A tyrosine on a strand of the target, a GIY-YIG domain-containing protein, lies amid loops and charged helices at the site addressed here by an 89-residue minibinder. All structures and binding changes come from computer prediction, and none has been measured.

Target sequence: METYSVYIITNKPKGVLYIGVTKDLKRRIRQHKNKVHPTTFSARYNLNILVYFENHEEKESALLREKRIKKWNRDWKVELIEKTNPNWEDLISEIK

Starting binder: MSEKAKEALETLEEIQKLVAKALEEGTEEAKNEALKKIEKIEPTSEEAKELKEKALETVKKGKKSSLEDADIIVQFLIELYDDIELRYQ

Backbone model:
């Protein structure tokens, strides 16, 4: 049984947003935190806070969801985050 | 790491700095410098190709300190890094 996660990371509450999909959320978030991406070299775009995730049993469902969220207005992305995480807390400890 | 991977990652770092400068300053000189570097990138994944085109448009039309523009650029840079890593692993 495989789990695919659609997730959102940011640099600060209501900051810059990146939407991704992964088979291994914990590993992916550690990559973001360990500055393996070039955006972590920019002081302005240090995205390393996991502020939203949702799990899917099917790859196609996760890919479609990611695509749809990427196209949303920023306000809708913020609403999605704040519905379950109004304080923009880092959810890394909630990954099983 | 191969020499090609090192060169690609160094190019990506330069692009990040140029685009950040273009978005912060909004001058035609900063935008043109960033555009020249982005245009030379040849991503292989369809996601990265689509994001490259959107990044080019965003830099051309970008407004100083726009969060929406920054979202687009960050999406492009992270996907481009992933594309490079897959290519040269």
């Amino acid at each position: 049984m495989e789990t695919y996660s659609v997730y959102i990371i940011t640099n600060k509450p209501k900051g810059v947003l990146y939407i991704g999909v992964t088979k291994d959320l914990k590993r992916r978030i550690r990559q973001h935190k360990n500055k393996v991406h070039p955006t972590t070299f920019s002081a302005r775009y240090n995205l390393n806070i996991l502020v939203y995730f949702e799990n899917h049993e099917e790859k196609e469902s996760a890919l479609l969801r990611e695509k749809r969220i990427k196209k949303w207005n920023r306000d809708w992305k913020v609403e999605l985050i704040e519905k379950t995480n109004p304080n923009w807390e880092d959810l890394i400890s909630e990954i099983k | 790491m191969s020499e090609k991977a090192k060169e690609a990652l160094e190019t990506l770092e330069e692009i990040q700095k140029l685009v950040a400068k273009a978005l912060e300053e909004g001058t035609e000189e900063a935008k043109n410098e960033a555009l020249k570097k982005i245009e030379k990138i040849e991503p292989t994944s369809e996601e990265a190709k689509e994001l490259k085109e959107k990044a080019l448009e965003t830099v051309k039309k970008g407004k100083k300190s726009s969060l929406e523009d920054a979202d687009i650029i960050v999406q492009f840079l992270i996907e481009l890094y992933d594309d490079i890593e897959l290519r040269y692993q």

That tyrosine is the target's Y18. Every swap is made in the binder, and each mutant is compared with the baseline, the best design so far.

## Position 82

Is the binder predicted to bind better with D82E? No, far worse. D82, on binder helix 4, forms a salt bridge with target R28, whereas the mutant cannot be placed reliably on the target. Glutamate keeps the charge but adds a carbon, so reach probably matters here.

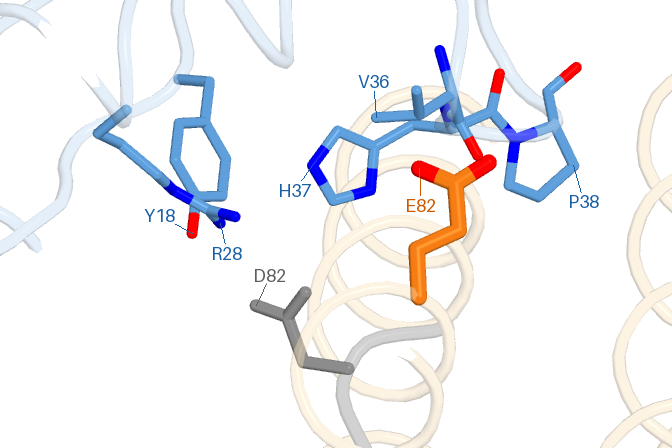
D82E laid onto the earlier pose near target R28 and H37, with the old side chain gray, the new one orange and target residues blue. Dashes in these pictures mark polar contacts in a single prediction; only those that persist from model to model count as bonds in the text.

## Positions 13, 67, 74 and 78

Do E13K, L67N, V74I and I78D reduce predicted binding? Yes, sharply. Binder E13, on helix 1, has no steady partner. On helix 4, L67 rests against target R74, V74 against target V16, Y45 and L47, and I78 against target Y18 and H32. The mutant has no dependable docking. Polar replacements may spoil this packing, though no single swap can be blamed.

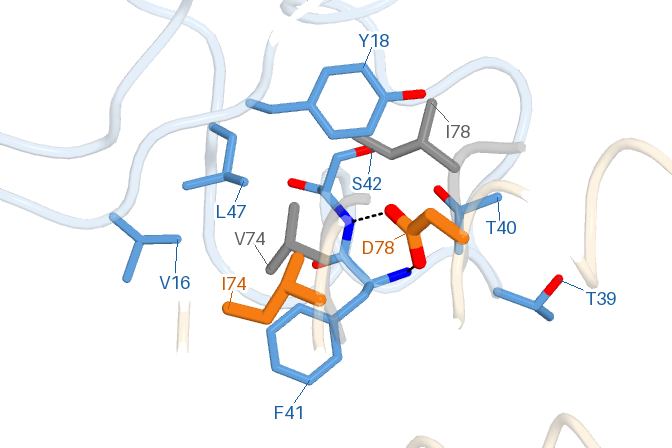
I78D and V74I near target V16, Y18 and L47.

## Position 23

What impact is L23M expected to have on binding? Negligible, most likely. L23, on binder helix 1, only grazes target Y45, and methionine finds no lasting contact, suggesting a peripheral position. Binder Q75 also loses its hydrogen bond to the backbone of target I19, while binder E79 no longer lies near the like-charged target E66. The baseline stays.

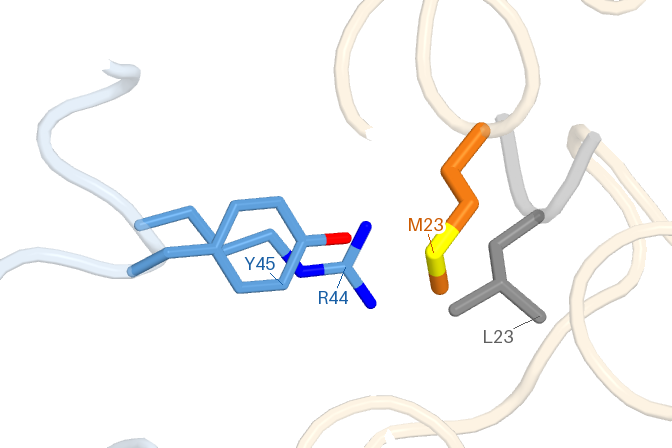
L23M near target R44 and Y45.

## Position 75

How does Q75F compare with the baseline in predicted binding? It probably falls far short. Q75, on binder helix 4, lies against target Y18 and K70 and hydrogen-bonds to the target's I19 backbone. Phenylalanine is bulkier and cannot make that bond, which may be why no convincing complex emerges.

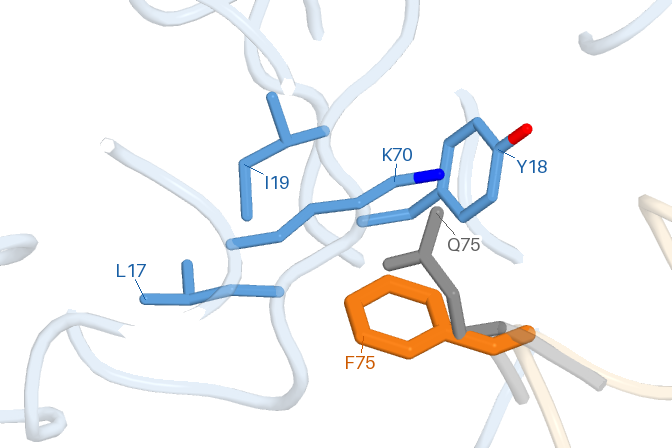
Q75F near target Y18, I19 and K70.

## Positions 20, 67, 78 and 86

Is binding predicted to improve with A20V, L67N, I78D and L86A? No, it is far worse, and the binder's placement becomes uncertain. Binder A20 only brushes target Y45, and L86 has no regular contact. L67N and I78D again replace hydrophobic side chains at target R74, Y18 and H32. Burying an aspartate is costly, so I78D is a plausible but unproven cause.

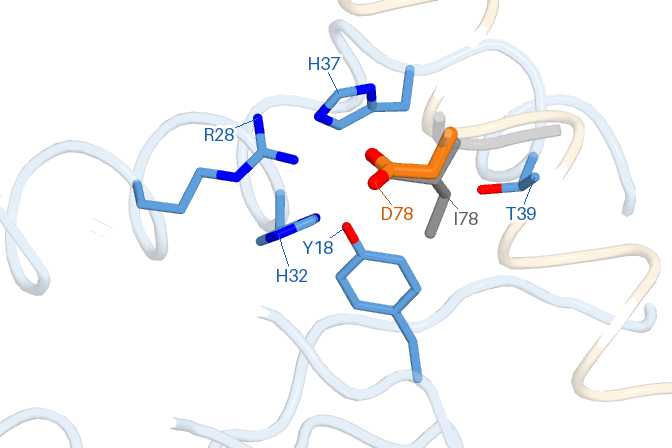
I78D laid onto the earlier pose near target Y18, H32 and H37.

## Position 13

Does E13L reduce predicted binding? No, it increases it. Neither side chain at this helix 1 position holds a steady target contact. Elsewhere, binder E85 gains a hydrogen bond to target Q31, Q75 loses its bond to target I19, and E79 is no longer close to target E66. These shifts do not clearly explain the gain. E13L joins the baseline.

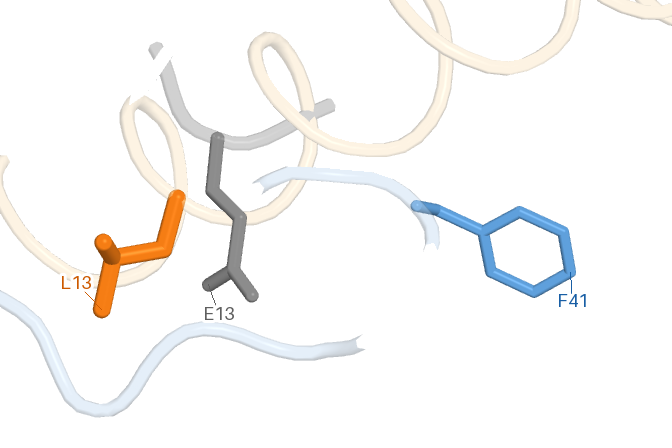
E13L near target F41.

## Positions 20, 24, 71 and 74

What is the expected impact of A20S, E24W, D71Y and V74F? Strongly negative, most likely. Binder A20 now nestles against target F41 and Y45, while E24 skims target R44 and Y45. Binder D71 touches target L17, hydrogen-bonds to its backbone and forms a salt bridge with target R74. The mutant has no trustworthy binding position. Losing D71's charge or crowding V74's niche with a ring could each contribute.

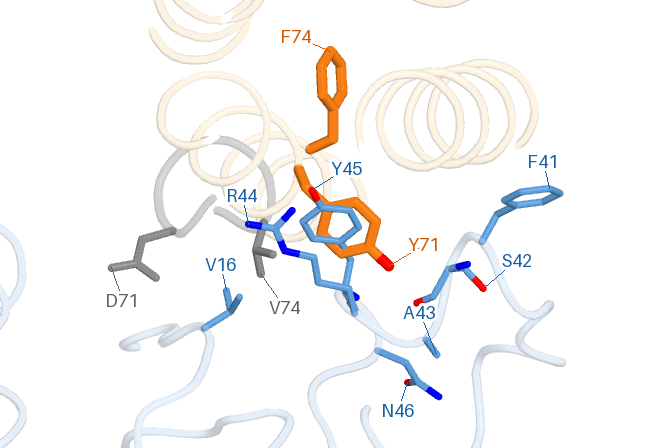
D71Y and V74F laid onto the earlier pose near target V16, F41 and Y45.

## Position 74

How does V74L fare against the baseline in predicted binding? It probably does far worse. Binder V74 fits among target V16, Y45 and L47, but with leucine no reliable complex forms. Both are hydrophobic, so the likely issue is shape, with little room for anything longer than valine.

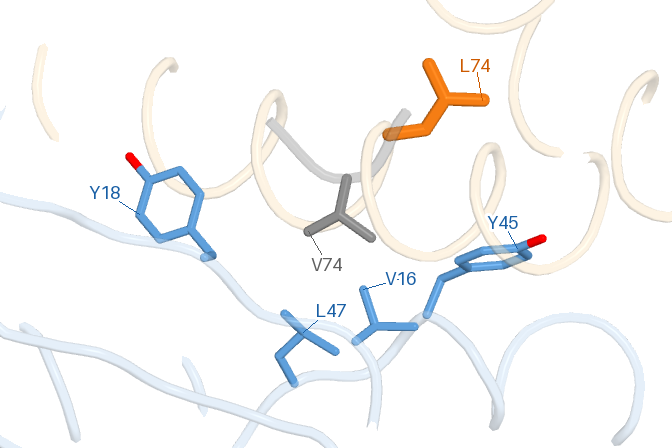
V74L laid onto the earlier pose near target V16, Y45 and L47.

## Positions 20, 24, 67 and 68

Should the binder bind better with A20R, E24R, L67F and E68A, by prediction? No, far worse. Binder L67 contacts target G15, V16 and R74, and E68 just reaches that arginine. The mutant's docking is unresolved. Arginine may be too long in A20's spot against target F41 and Y45, or repelled by target R44 when it replaces E24, but the effects cannot be separated.

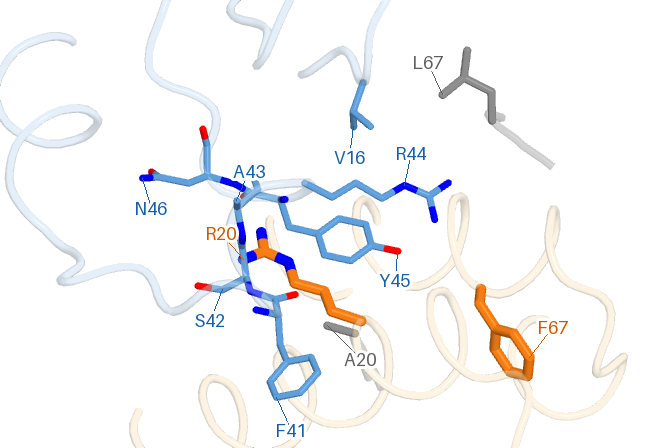
L67F and A20R laid onto the earlier pose near target V16, F41 and Y45.

## Positions 20, 25, 47 and 70

Do A20V, E25F, E47W and A70Q reduce predicted binding? No, they increase it. On binder helix 3, E47 has no steady contact in the baseline, whereas W47 lies against target K70 and K71. A broad ring suits the long hydrocarbon stems of lysines. On helix 4, A70Q trades contact with target V16 for Y45. Binder V20 only grazes target S42 and Y45, giving up alanine's closer packing, and position 25 stays off the interface.

Binder Q75 regains its bond to target I19, and E85 loses its bond to target Q31. No swap earns the credit alone, and all four join the baseline.

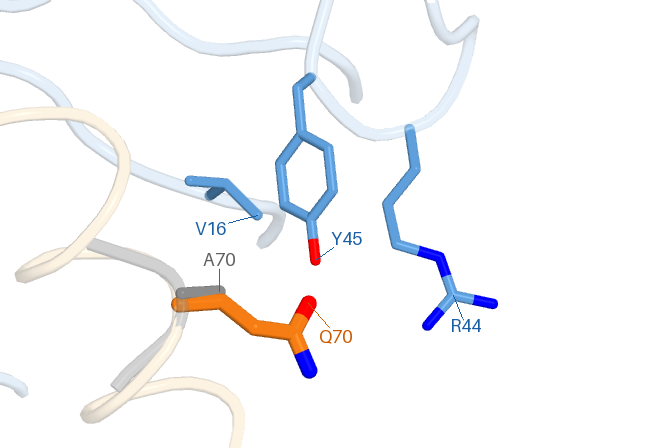
A70Q near target V16, R44 and Y45.

## Position 75

What impact is predicted for Q75I? A large negative one, most likely. Binder Q75 contacts target Y18 and bonds to the target's I19 backbone, while the mutant yields no credible complex. Isoleucine, like phenylalanine, lacks an amide, which suggests a need for a polar tip. Fit may matter too, since earlier designs tolerate losing that bond with glutamine still present.

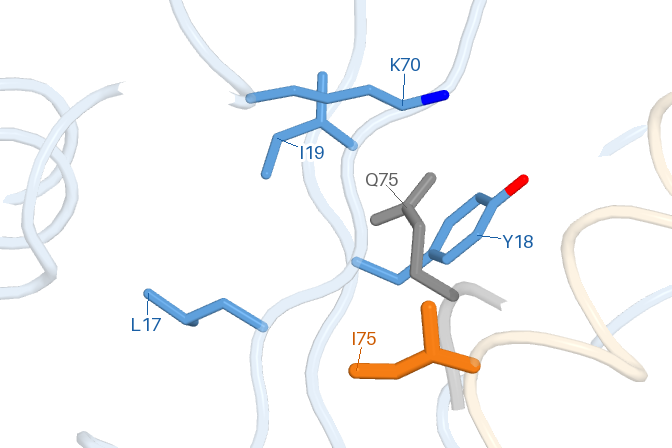
Q75I near target Y18 and I19.

## Position 78

How does I78L measure up to the baseline in predicted binding? It probably underperforms by a wide margin. Binder I78 touches target Y18, H32 and H37, but leucine keeps only Y18. New contact between binder Q75 and target K70 does not compensate. The two side chains are isomers, so isoleucine's branching seems to be what reaches the histidines.

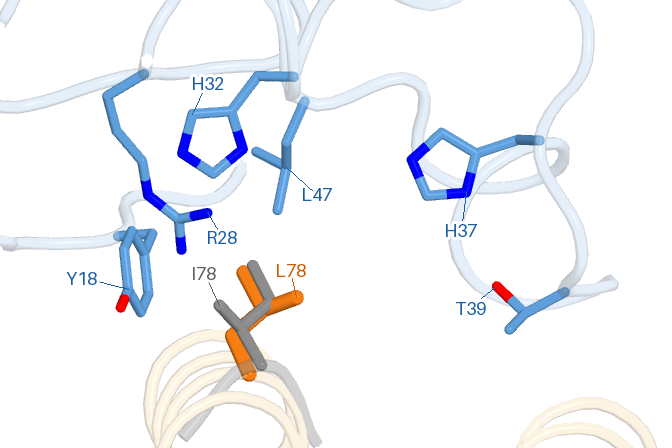
I78L near target Y18, H32 and H37.

## Position 16

Does the binder bind better with Q16L in the prediction? No, far worse. Q16, on binder helix 1, rests on target P38 and F41 and hydrogen-bonds to the P38 backbone. Leucine cannot make that bond and merely brushes target T39 and F41. Binder E24 also loses its bond to target S42, although Q75 gains contact with target K70. The amide probably anchors helix 1 to this loop.

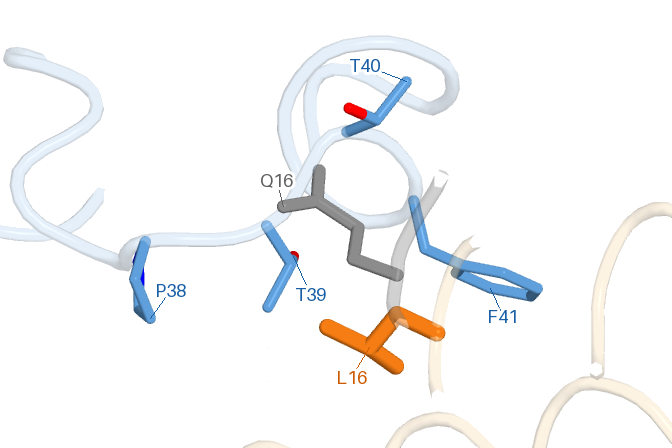
Q16L near target P38, T39 and F41.

## Positions 67, 75, 77 and 79

Do L67A, Q75F, L77A and E79R reduce predicted binding? Yes, greatly, leaving no well-defined complex. Binder L77 has no steady partner, but L67A shortens the side chain meeting target V16 and R74, and E79R reverses the charge paired with target K70. Q75F is already damaging alone in the starting design, so little can be concluded about the others.

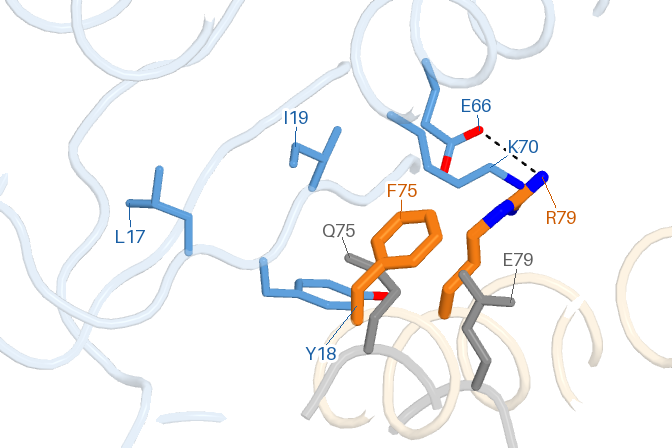
Q75F and E79R near target Y18, I19 and K70.

## Position 81

How would you describe the predicted impact of Y81F? Negligible, most likely. Y81, on binder helix 4, covers target V36, H37 and P38, and phenylalanine keeps the latter two. Binder E24's bond to target S42 also disappears. The ring appears to do the work, with the hydroxyl dispensable. The baseline keeps tyrosine.

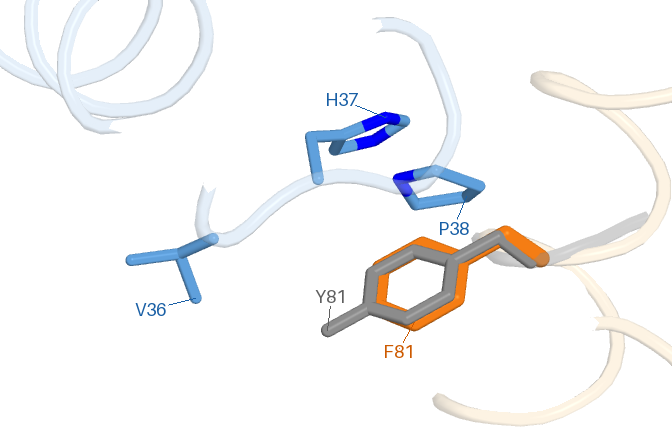
Y81F near target V36, H37 and P38.

## Positions 20, 24, 67 and 70

How do V20I, E24Q, L67I and Q70R compare with the baseline in predicted binding? Together they probably underperform it. Binder I20 gains packing against target F41, and I67 retains leucine's contacts with target V16 and R74. However, E24Q loses a salt bridge to target R44 and a hydrogen bond to target S42. Binder R70 only skims target V16 and Y45, where glutamine sits firmly against Y45, and D71 loses packing with target L17. Removing an acid and adding a base near target arginines may contribute.

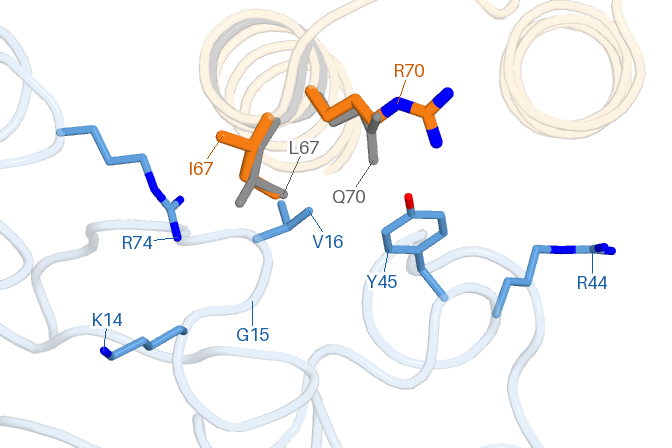
L67I and Q70R near target V16, Y45 and R74.

## What the predictions favor

The best design carries E13L, A20V, E25F, E47W and A70Q. It has a confidently modelled interface and is predicted to bind far better than the start.

Best design: MSEKAKEALETLLEIQKLVVKALEFGTEEAKNEALKKIEKIEPTSEWAKELKEKALETVKKGKKSSLEDQDIIVQFLIELYDDIELRYQ

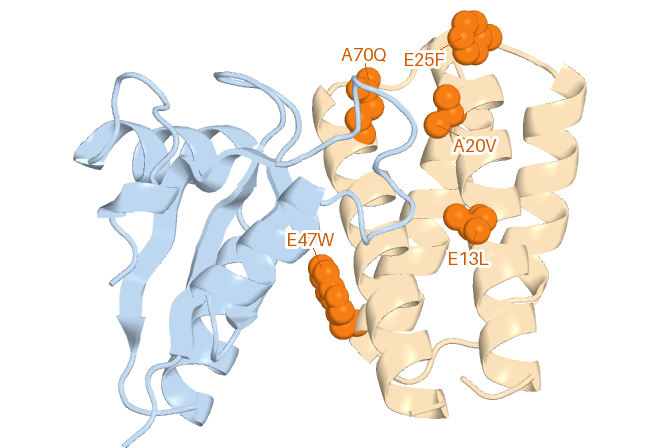
The whole final complex, with the target pale blue, the binder pale orange and side chains that differ from the start as orange spheres.

Binder helix 4 carries most of the interface. The predictions favor compact valine at 74 against target V16, Y45 and L47, isoleucine at 78 between target Y18 and the histidines, and glutamine at 75 facing the target's I19 backbone. Tyrosine or phenylalanine serves at 81. Binder acids D71, E79 and D82 pair with target R74, K70 and R28, though only D82 is tested alone.

On helix 1, the predictions favor glutamine at 16 for the target's P38 backbone and leucine at 13, which touches P38 in the best design. Binder E24 by target R44, W47 over the target's lysines, L67 by target V16 and Q70 on target Y45 also belong to the favored design, with their individual worth unresolved.

Avoid replacing the glutamines at 16 and 75 with hydrophobic residues, and be wary of conservative-looking swaps in helix 4: V74L, I78L and D82E each keep the chemistry, yet sharply weaken predicted binding.